Mutations in a minibinder against threonine–tRNA ligase

The target was a eumetazoan threonine–tRNA ligase, possibly a single domain of it.

Target sequence: MMRELLVLSSSGKWPFWLSPRQALVVPVTSANDEYATKVRDQLHGAGFMVSVDTDPGRTLNKKIRTGQLAQYNFILVVGDKESSSGTVNVRTRDNKVHGEHTVEHVIERFRAFASSKTLEAEQEY

Starting design, a 90-residue minibinder: MSLFEFFKELAIKRALNSPNNFYVRKAIAIFQLIKELYEENPSISEKKLEKLLKEFLKFLESGDEEKTYEKFLKMAKKIFKKDDFDELFD

This is the structural model for those sequences.
């Protein structure tokens, strides 16, 4: 395990449980900024390293790409549907889409990944 | 082996051997952010970086993880942009 962690961290690709950038919440439009911030606060309150991208100068696709280049393990996209349902659309830094999940389910999965010290959180989601 | 690589290996070894890894995970995350910020803006003096890495070492060697973690985080905020740390590590 040590050798694998050293290799991954040398490329800036930390496993979720050691990552300084565990998730980025991305609103689809500025109308979703308030919900996106609420989601970030919920995940941050649960003990995770989470940011939100409410930059009005970036498009949705730019926010996602910027977050993936920064090596956030998870990108959590929120639009009107997600806001009304209390959910997020889960995407990983390898650009796989895992669909819509409640914020509570995301917290449960994140806790499991941190507890197990998995190297493959993105694949296991 | 570079100075950052030495501390990284030491920190990962501590994290793998710790059954309660709450503070050690956060300290490693801070360490990685420090490395990134320093590489992007190397205007920070080597003396300040040395003080910060000594504080990280104190955390890695301490039995009082919470107290030494808080000192390490506080020093990092003082040396680098506070907002980068408040958002992620508060």
């Amino acid at each position: 395990m040590m050798r694998e962690l050293l290799v991954l961290s040398s490329s800036g690709k930390w496993p979720f449980w050691l990552s300084p950038r565990q998730a980025l919440v991305v609103p689809v439009t500025s109308a979703n900024d308030e919900y996106a911030t609420k989601v970030r606060d919920q995940l941050h309150g649960a003990g995770f390293m989470v940011s939100v991208d409410t930059d009005p100068g970036r498009t949705l696709n730019k926010k996602i790409r910027t977050g993936q280049l920064a090596q956030y393990n998870f990108i959590l996209v929120v639009g009107d549907k997600e806001s009304s349902s209390g959910t997020v659309n889960v995407r990983t830094r390898d650009n796989k889409v895992h669909g819509e999940h409640t914020v509570e389910h995301v917290i449960e999965r994140f806790r499991a990944f941190a507890s197990s010290k998995t190297l493959e959180a993105e694949q296991e989601y | 082996m570079s100075l950052f690589e030495f501390f990284k290996e030491l920190a990962i070894k501590r994290a793998l051997n710790s059954p309660n890894n709450f503070y050690v995970r956060k300290a490693i995350a801070i360490f990685q952010l420090i490395k990134e910020l320093y590489e992007e803006n190397p205007s920070i003096s080597e003396k300040k970086l040395e003080k910060l890495l000594k504080e990280f070492l104190k955390f890695l060697e301490s039995g009082d993880e919470e107290k030494t973690y808080e000192k390490f985080l506080k020093m990092a905020k003082k040396i680098f942009k506070k907002d980068d740390f408040d958002e992620l590590f508060d």

All structures, and the effect of every sequence change, were inferred from computer predictions rather than measured.

The first mutant, E9Y/R25V, was flagged with a large drop in predicted affinity. In the binder's first helix, E9 had rested against target L6, while R25 in the second helix had hydrogen-bonded to the backbone of target W17. The mutant could not be placed reliably on the target. Valine cannot make that side-chain bond and tyrosine adds bulk, so either mutation may have been responsible.

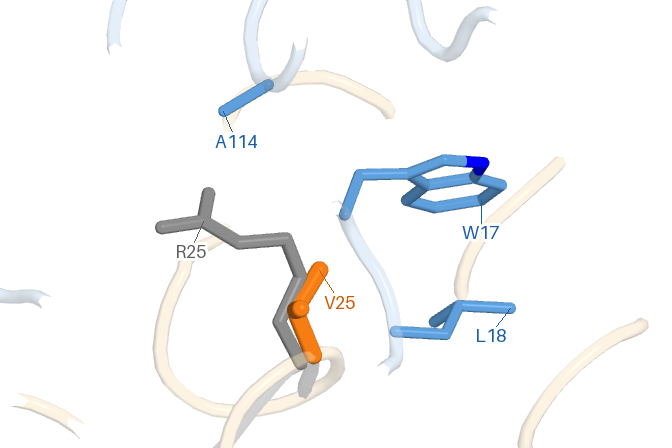
R25V laid onto the earlier design's pose near target W17, L18 and A114, with the old side chain gray, the new one orange and target residues blue. Dashes in these pictures mark polar contacts in a single prediction; only those that persist from model to model count as bonds in the text.

All told, L16M was predicted to bind more strongly than the starting design. Leucine, in the first helix, had touched target L5 and W17; methionine kept W17 as the binder shifted position. An unbranched, flexible side chain may have let the helix settle more comfortably. L16M was carried forward.

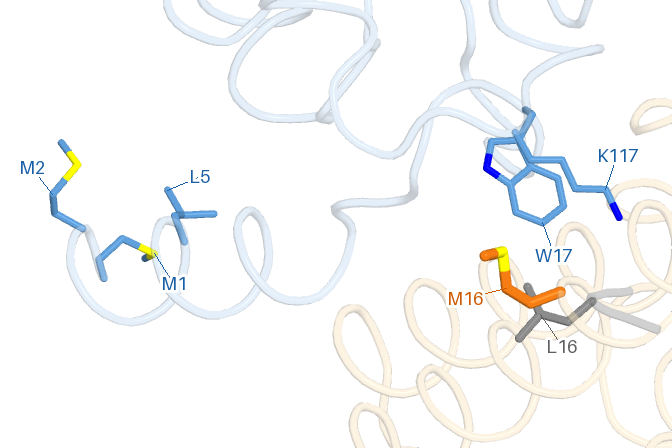
L16M with target M1, M2, L5, W17 and K117.

I12M/Q32I, compared with the best design so far, was predicted to reduce affinity sharply. Binder I12 had lain against target P15 and L18, and Q32, in the second helix, had hydrogen-bonded to target W14 and touched P20. No dependable binding arrangement emerged. Isoleucine cannot accept a hydrogen bond from the tryptophan ring, a plausible cause, although I12M may also have contributed.

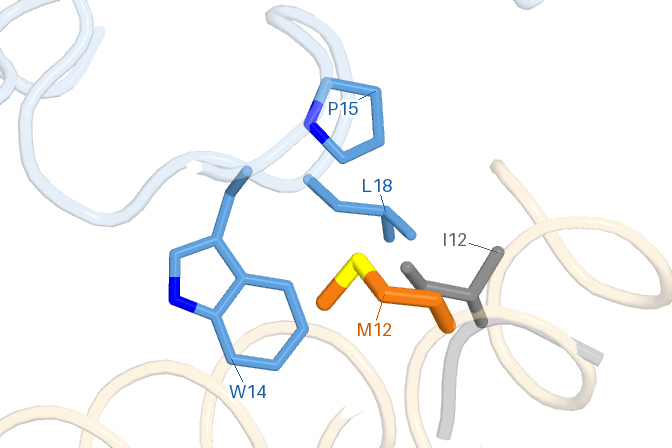
I12M laid onto the earlier design's pose near target W14, P15 and L18.

A15I came out as strongly affinity-reducing in the prediction. This first-helix alanine had nestled against target W17 and L18, with a backbone hydrogen bond to target K117. With isoleucine, the model found no convincing fit. Where a backbone approaches the target this closely, there is probably room for little more than a methyl group.

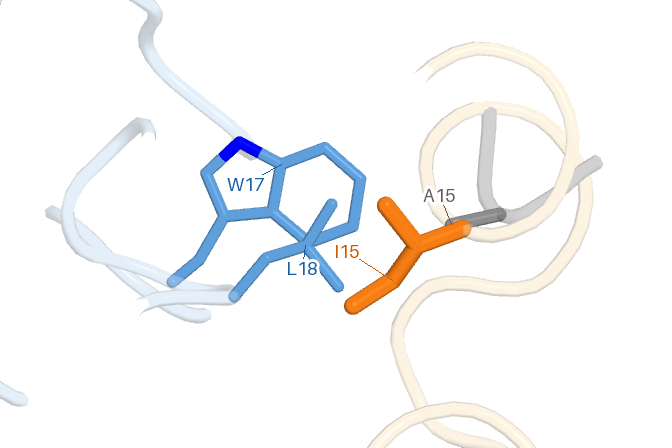
A15I laid onto the earlier design's pose beside target W17 and L18.

After E36H, the computed affinity was much lower. E36, in the binder's second helix, had formed a salt bridge with target R21, and without it the binder's placement became uncertain. Histidine is shorter and usually neutral, so the result suggests that a negative charge facing this arginine mattered.

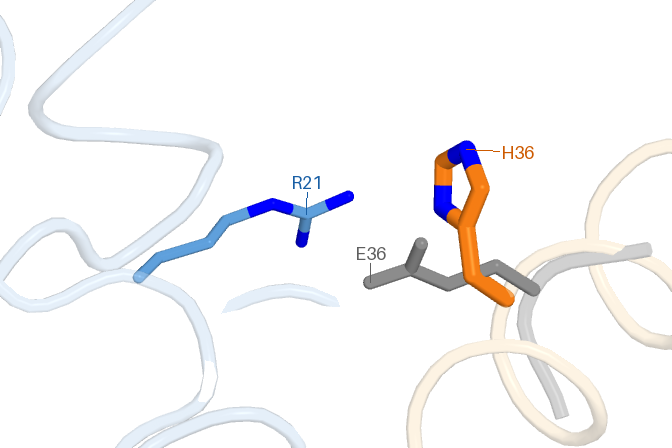
E36H laid onto the earlier design's pose beside target R21.

For I28M/K35Q, predicted affinity went steeply down. Both positions lie in the second helix, where I28 had pressed against target W14 and L18 and K35 had only grazed target L8 and S11. The mutant had no well-defined position on the target. The longer methionine may have crowded a snug hydrophobic site, though it was not tested alone.

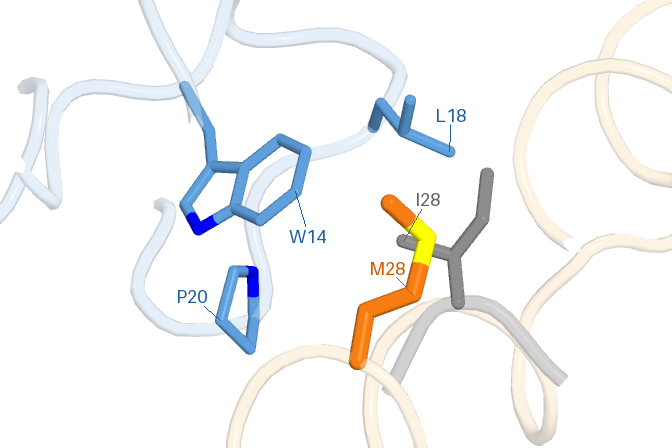
I28M with target W14, L18 and P20.

Overall, I28V/D83E was expected to bind more strongly. Valine kept isoleucine's contacts with target W14 and L18, and position 83, in the fifth helix, had no lasting contact with either acid. A slightly smaller branched side chain may have fitted better, but the contacts did not explain the gain. Both mutations were kept.

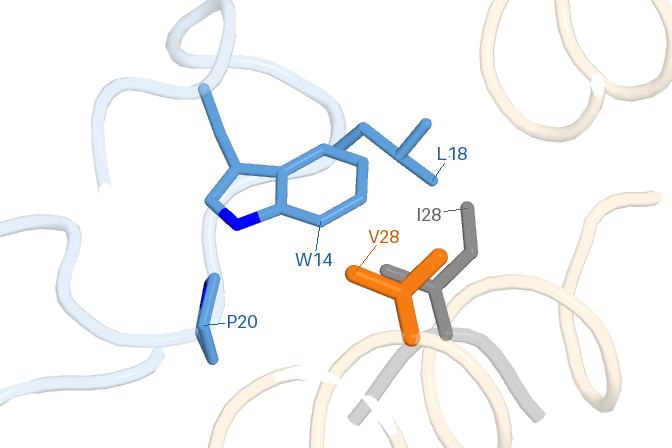
I28V with target W14, L18 and P20.

Against this new best design, Q32W/E46L was predicted to weaken binding greatly. Binder Q32 had held its hydrogen bond to target W14 beside P20, and E46, in the third helix, had touched target L6. The complex could no longer be modelled with confidence. Tryptophan probably both broke the bond and crowded the site, although E46L could have shared the blame.

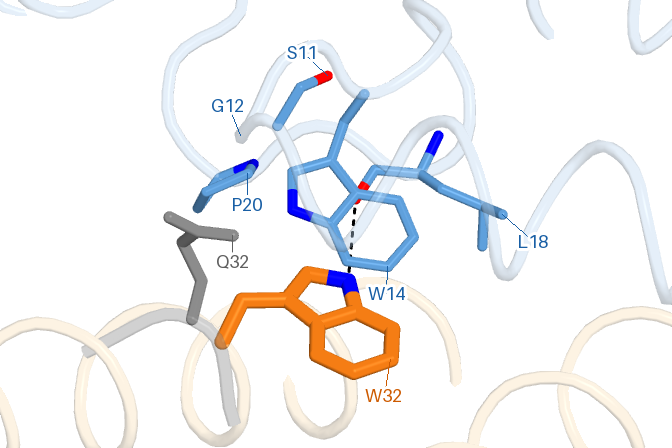
Q32W with target S11, G12, W14, L18 and P20.

The prediction classed E9L/D90K as affinity-enhancing. Binder E9 by now had no stable partner, whereas leucine reached target L5. At the binder's C-terminus, D90 had brushed target H44, and K90 made a backbone hydrogen bond with target R40. The binder also shifted, bringing its E5 against target S9 and S10 and letting its K8 bond to the backbone of target L8. Pairing leucine with leucine makes chemical sense, but the credit could not be divided. Both mutations were carried forward.

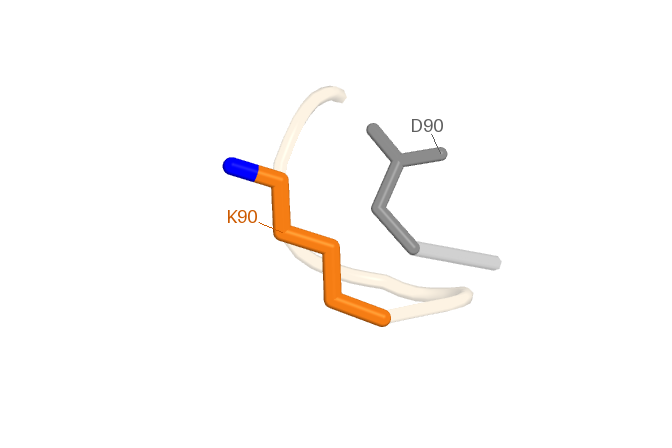
D90K, with no target residue close enough to be drawn.

With F31Q/Q32S, the modelled affinity was far lower. These neighbours in the second helix had both engaged target W14, F31 through nonpolar contact and Q32 through its hydrogen bond, while also touching target P20. No trustworthy complex was found. Glutamine offers less hydrophobic surface than phenylalanine, and serine, though polar, was probably too short to replace Q32.

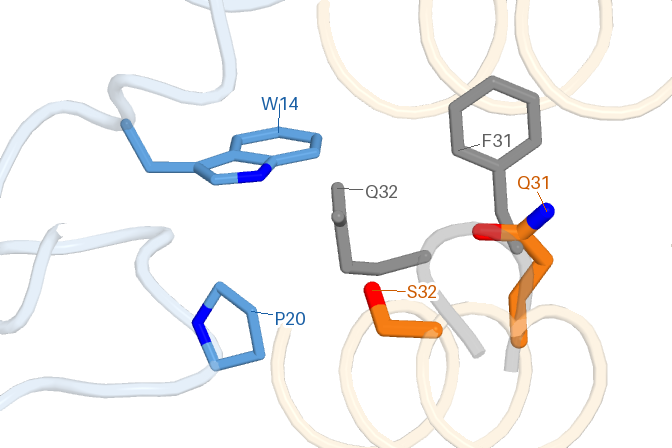
F31Q and Q32S with target W14 and P20.

V28T/F72Y also registered a large fall in predicted affinity. Threonine still met target W14 and L18, and position 72, in the fourth helix, had no steady contact before or after. Farther off, binder K90 lost its bond to target R40. Threonine resembles valine in shape but may have put a hydroxyl where a nonpolar group was preferred; the tyrosine could also have disturbed the binder's own fold.

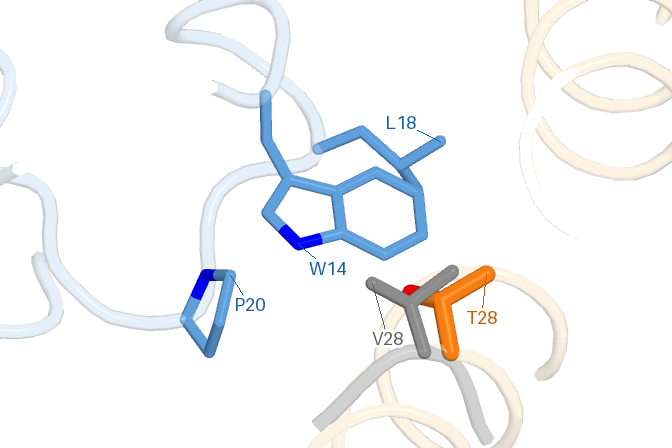
V28T with target W14, L18 and P20.

Taken together, S18F/R25S was predicted to bind much more weakly. S18, in the loop after the binder's first helix, had made a backbone hydrogen bond with target K117, and R25 had by this stage been bonding to the backbone of target G47. The mutant's docking was unresolved. Phenylalanine may have crowded the loop, and serine lacks arginine's reach.

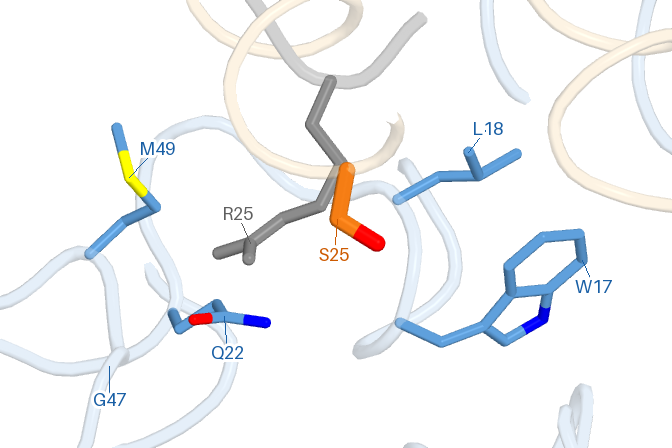
R25S with target W17, L18, Q22, G47 and M49.

K8Q/N21L, relative to the best design so far, was predicted to enhance affinity. In the first helix, K8 had bonded to the backbone of target L8 and K13 and touched S9 and W14. Glutamine gave up the L8 bond, kept the rest and added target G12. In the binder's loop, N21 had only skimmed target W17 and K117, whereas leucine lay against W17, a natural partner for a hydrophobic side chain.

The first helix also gained contacts, from its L9 to target L6, its I12 to target L5 and its K13 to target M2, while its M16 lost a contact it had acquired with target L5. Either mutation could have driven the improvement, and both were retained.

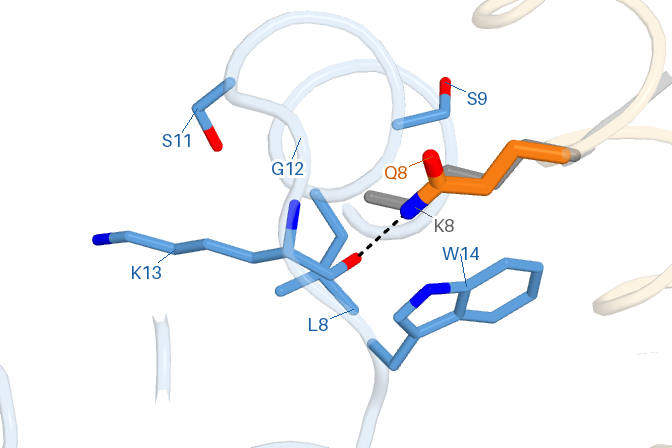
K8Q with target L8, S9, S11, G12, K13 and W14.

K35Q/F89E was rated affinity-reducing by the model. Binder position 35 made no persistent contact either way, but F89, in the binder's tail, had leaned on target M49, and glutamate did not. The bonds from binder R25 to target G47 and binder K90 to target R40 also disappeared. Replacing an aromatic ring with a charge probably loosened the tail. That K35Q appeared here in a complex that still held together also pointed tentatively to I28M in the earlier pair.

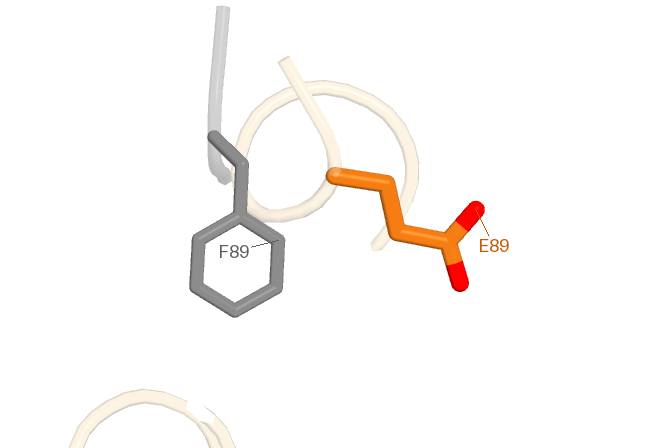
F89E, with the old binder laid onto the new pose and no target residue close enough to be drawn.

Following Q8L/M16I, the expected affinity was much lower. Leucine at binder position 8 touched target L6, S9, S10 and W14 but lost the hydrogen bond to the backbone of target K13. M16 had contacted target M1 and W17, with a backbone bond to K117; isoleucine met target M2 and L5 instead. Binder I12 and R25 found new contacts, but binder E5 lost target S9, and binder L9 lost target L5 and L6. The first helix seems to have been reseated, trading polar anchors for less useful nonpolar contacts.

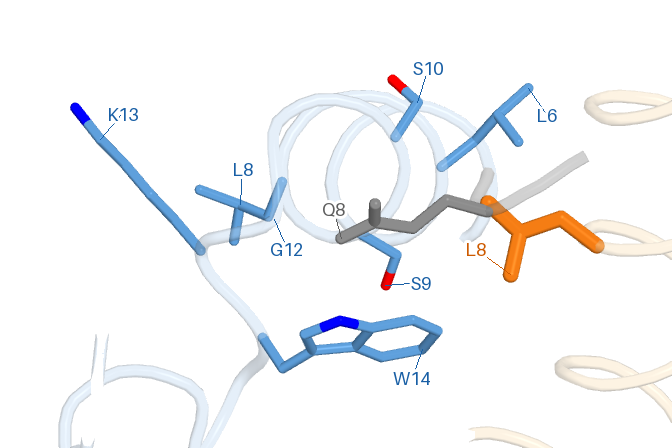
Q8L with target L6, L8, S9, S10, G12, K13 and W14.

For Q8M/A15L, the computed affinity fell a long way. The model gave no reliable complex in which to recover binder Q8's bond to target K13 or A15's close fit against target W17 and L18. Methionine is a poor substitute for a hydrogen-bonding amide, and leucine, like isoleucine before it, was probably too large for position 15.

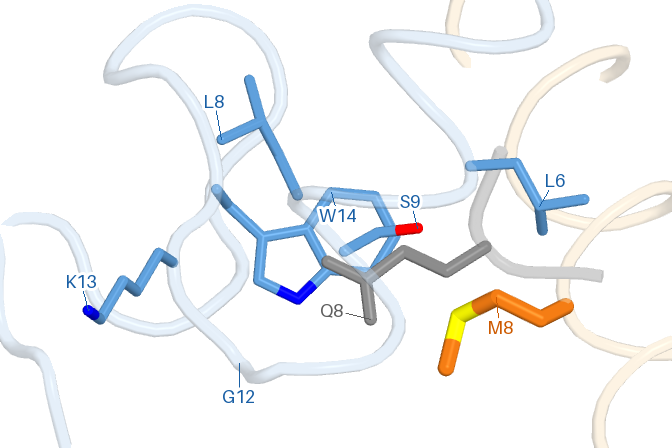
Q8M with target L6, L8, S9, G12, K13 and W14.

On balance, E5Q was predicted to bind about as well as the best design so far. Near the start of the first helix, glutamine kept glutamate's contacts with target S9 and S10 and added a hydrogen bond to the S10 backbone. Such a bond may merely replace one to water, and the charge appeared dispensable. E5 was left in place.

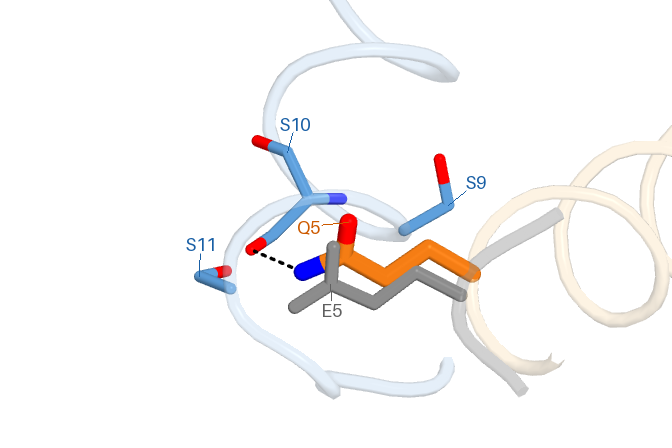
E5Q with target S9, S10 and S11.

Q8K/L9K, compared with the best design so far, was predicted to reduce affinity. Lysine at binder position 8 kept the bond to the backbone of target K13 and the contact with W14, but lost S9 and G12. Binder L9 had covered target M2, L5 and L6, whereas K9 had no steady partner, and binder K13 lost target M2 as well. A charged side chain probably suited this hydrophobic patch poorly, though reverting position 8 may also have had a cost.

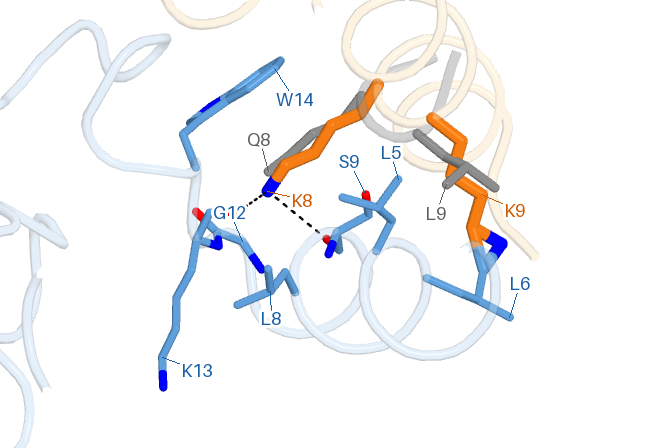
Q8K and L9K with target L5, L6, L8, S9, G12, K13 and W14.

The best design overall combined K8Q, E9L, L16M, N21L, I28V, D83E and D90K. It had a confidently modelled interface and was predicted to bind far better than the starting design.

Final sequence: MSLFEFFQLLAIKRAMNSPNLFYVRKAVAIFQLIKELYEENPSISEKKLEKLLKEFLKFLESGDEEKTYEKFLKMAKKIFKKEDFDELFK

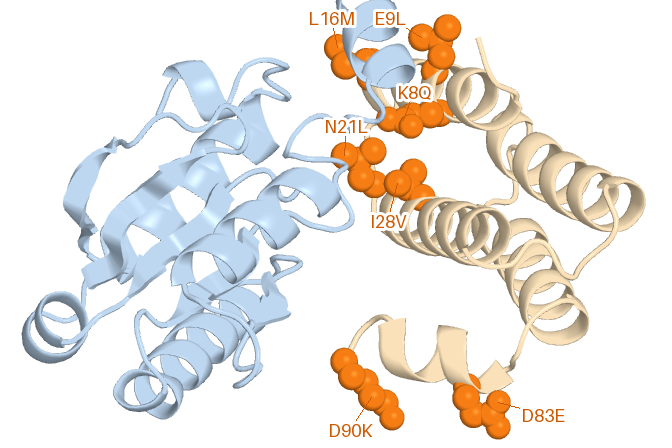
The final complex, with the target pale blue, the binder pale orange and the side chains that differ from the start as orange spheres.

The predictions favor a binder that closely covers target W14, W17 and L18 with nonpolar side chains. Binder A11, I12, V28 and F31 surrounded W14, A15 and V28 met L18, and A15, M16 and L21 met W17. Size appeared to matter, with alanine preferred at 15, a small nonpolar branched residue at 28 and flexible methionine at 16. Leucine at 9 suited the patch of target M2, L5 and L6, and phenylalanine at 89 suited target M49.

Around these contacts, the predictions favor polar groups with the right reach: binder Q8 for the backbone of target K13, Q32 for target W14, R25 for target Q22 and the G47 backbone, and negatively charged E36 for target R21. Binder positions 15, 16 and 18 made backbone bonds with target K117, as did position 90 with target R40, while position 5 accepted either glutamate or glutamine.

The predictions argue against bulk at 15, loss of the acid at 36, purely nonpolar side chains at 8, replacement of R25 or Q32, and polar or charged groups at 9, 28, 31 and 89. The first two warnings rest on single mutations; the others come from paired mutations and are less certain.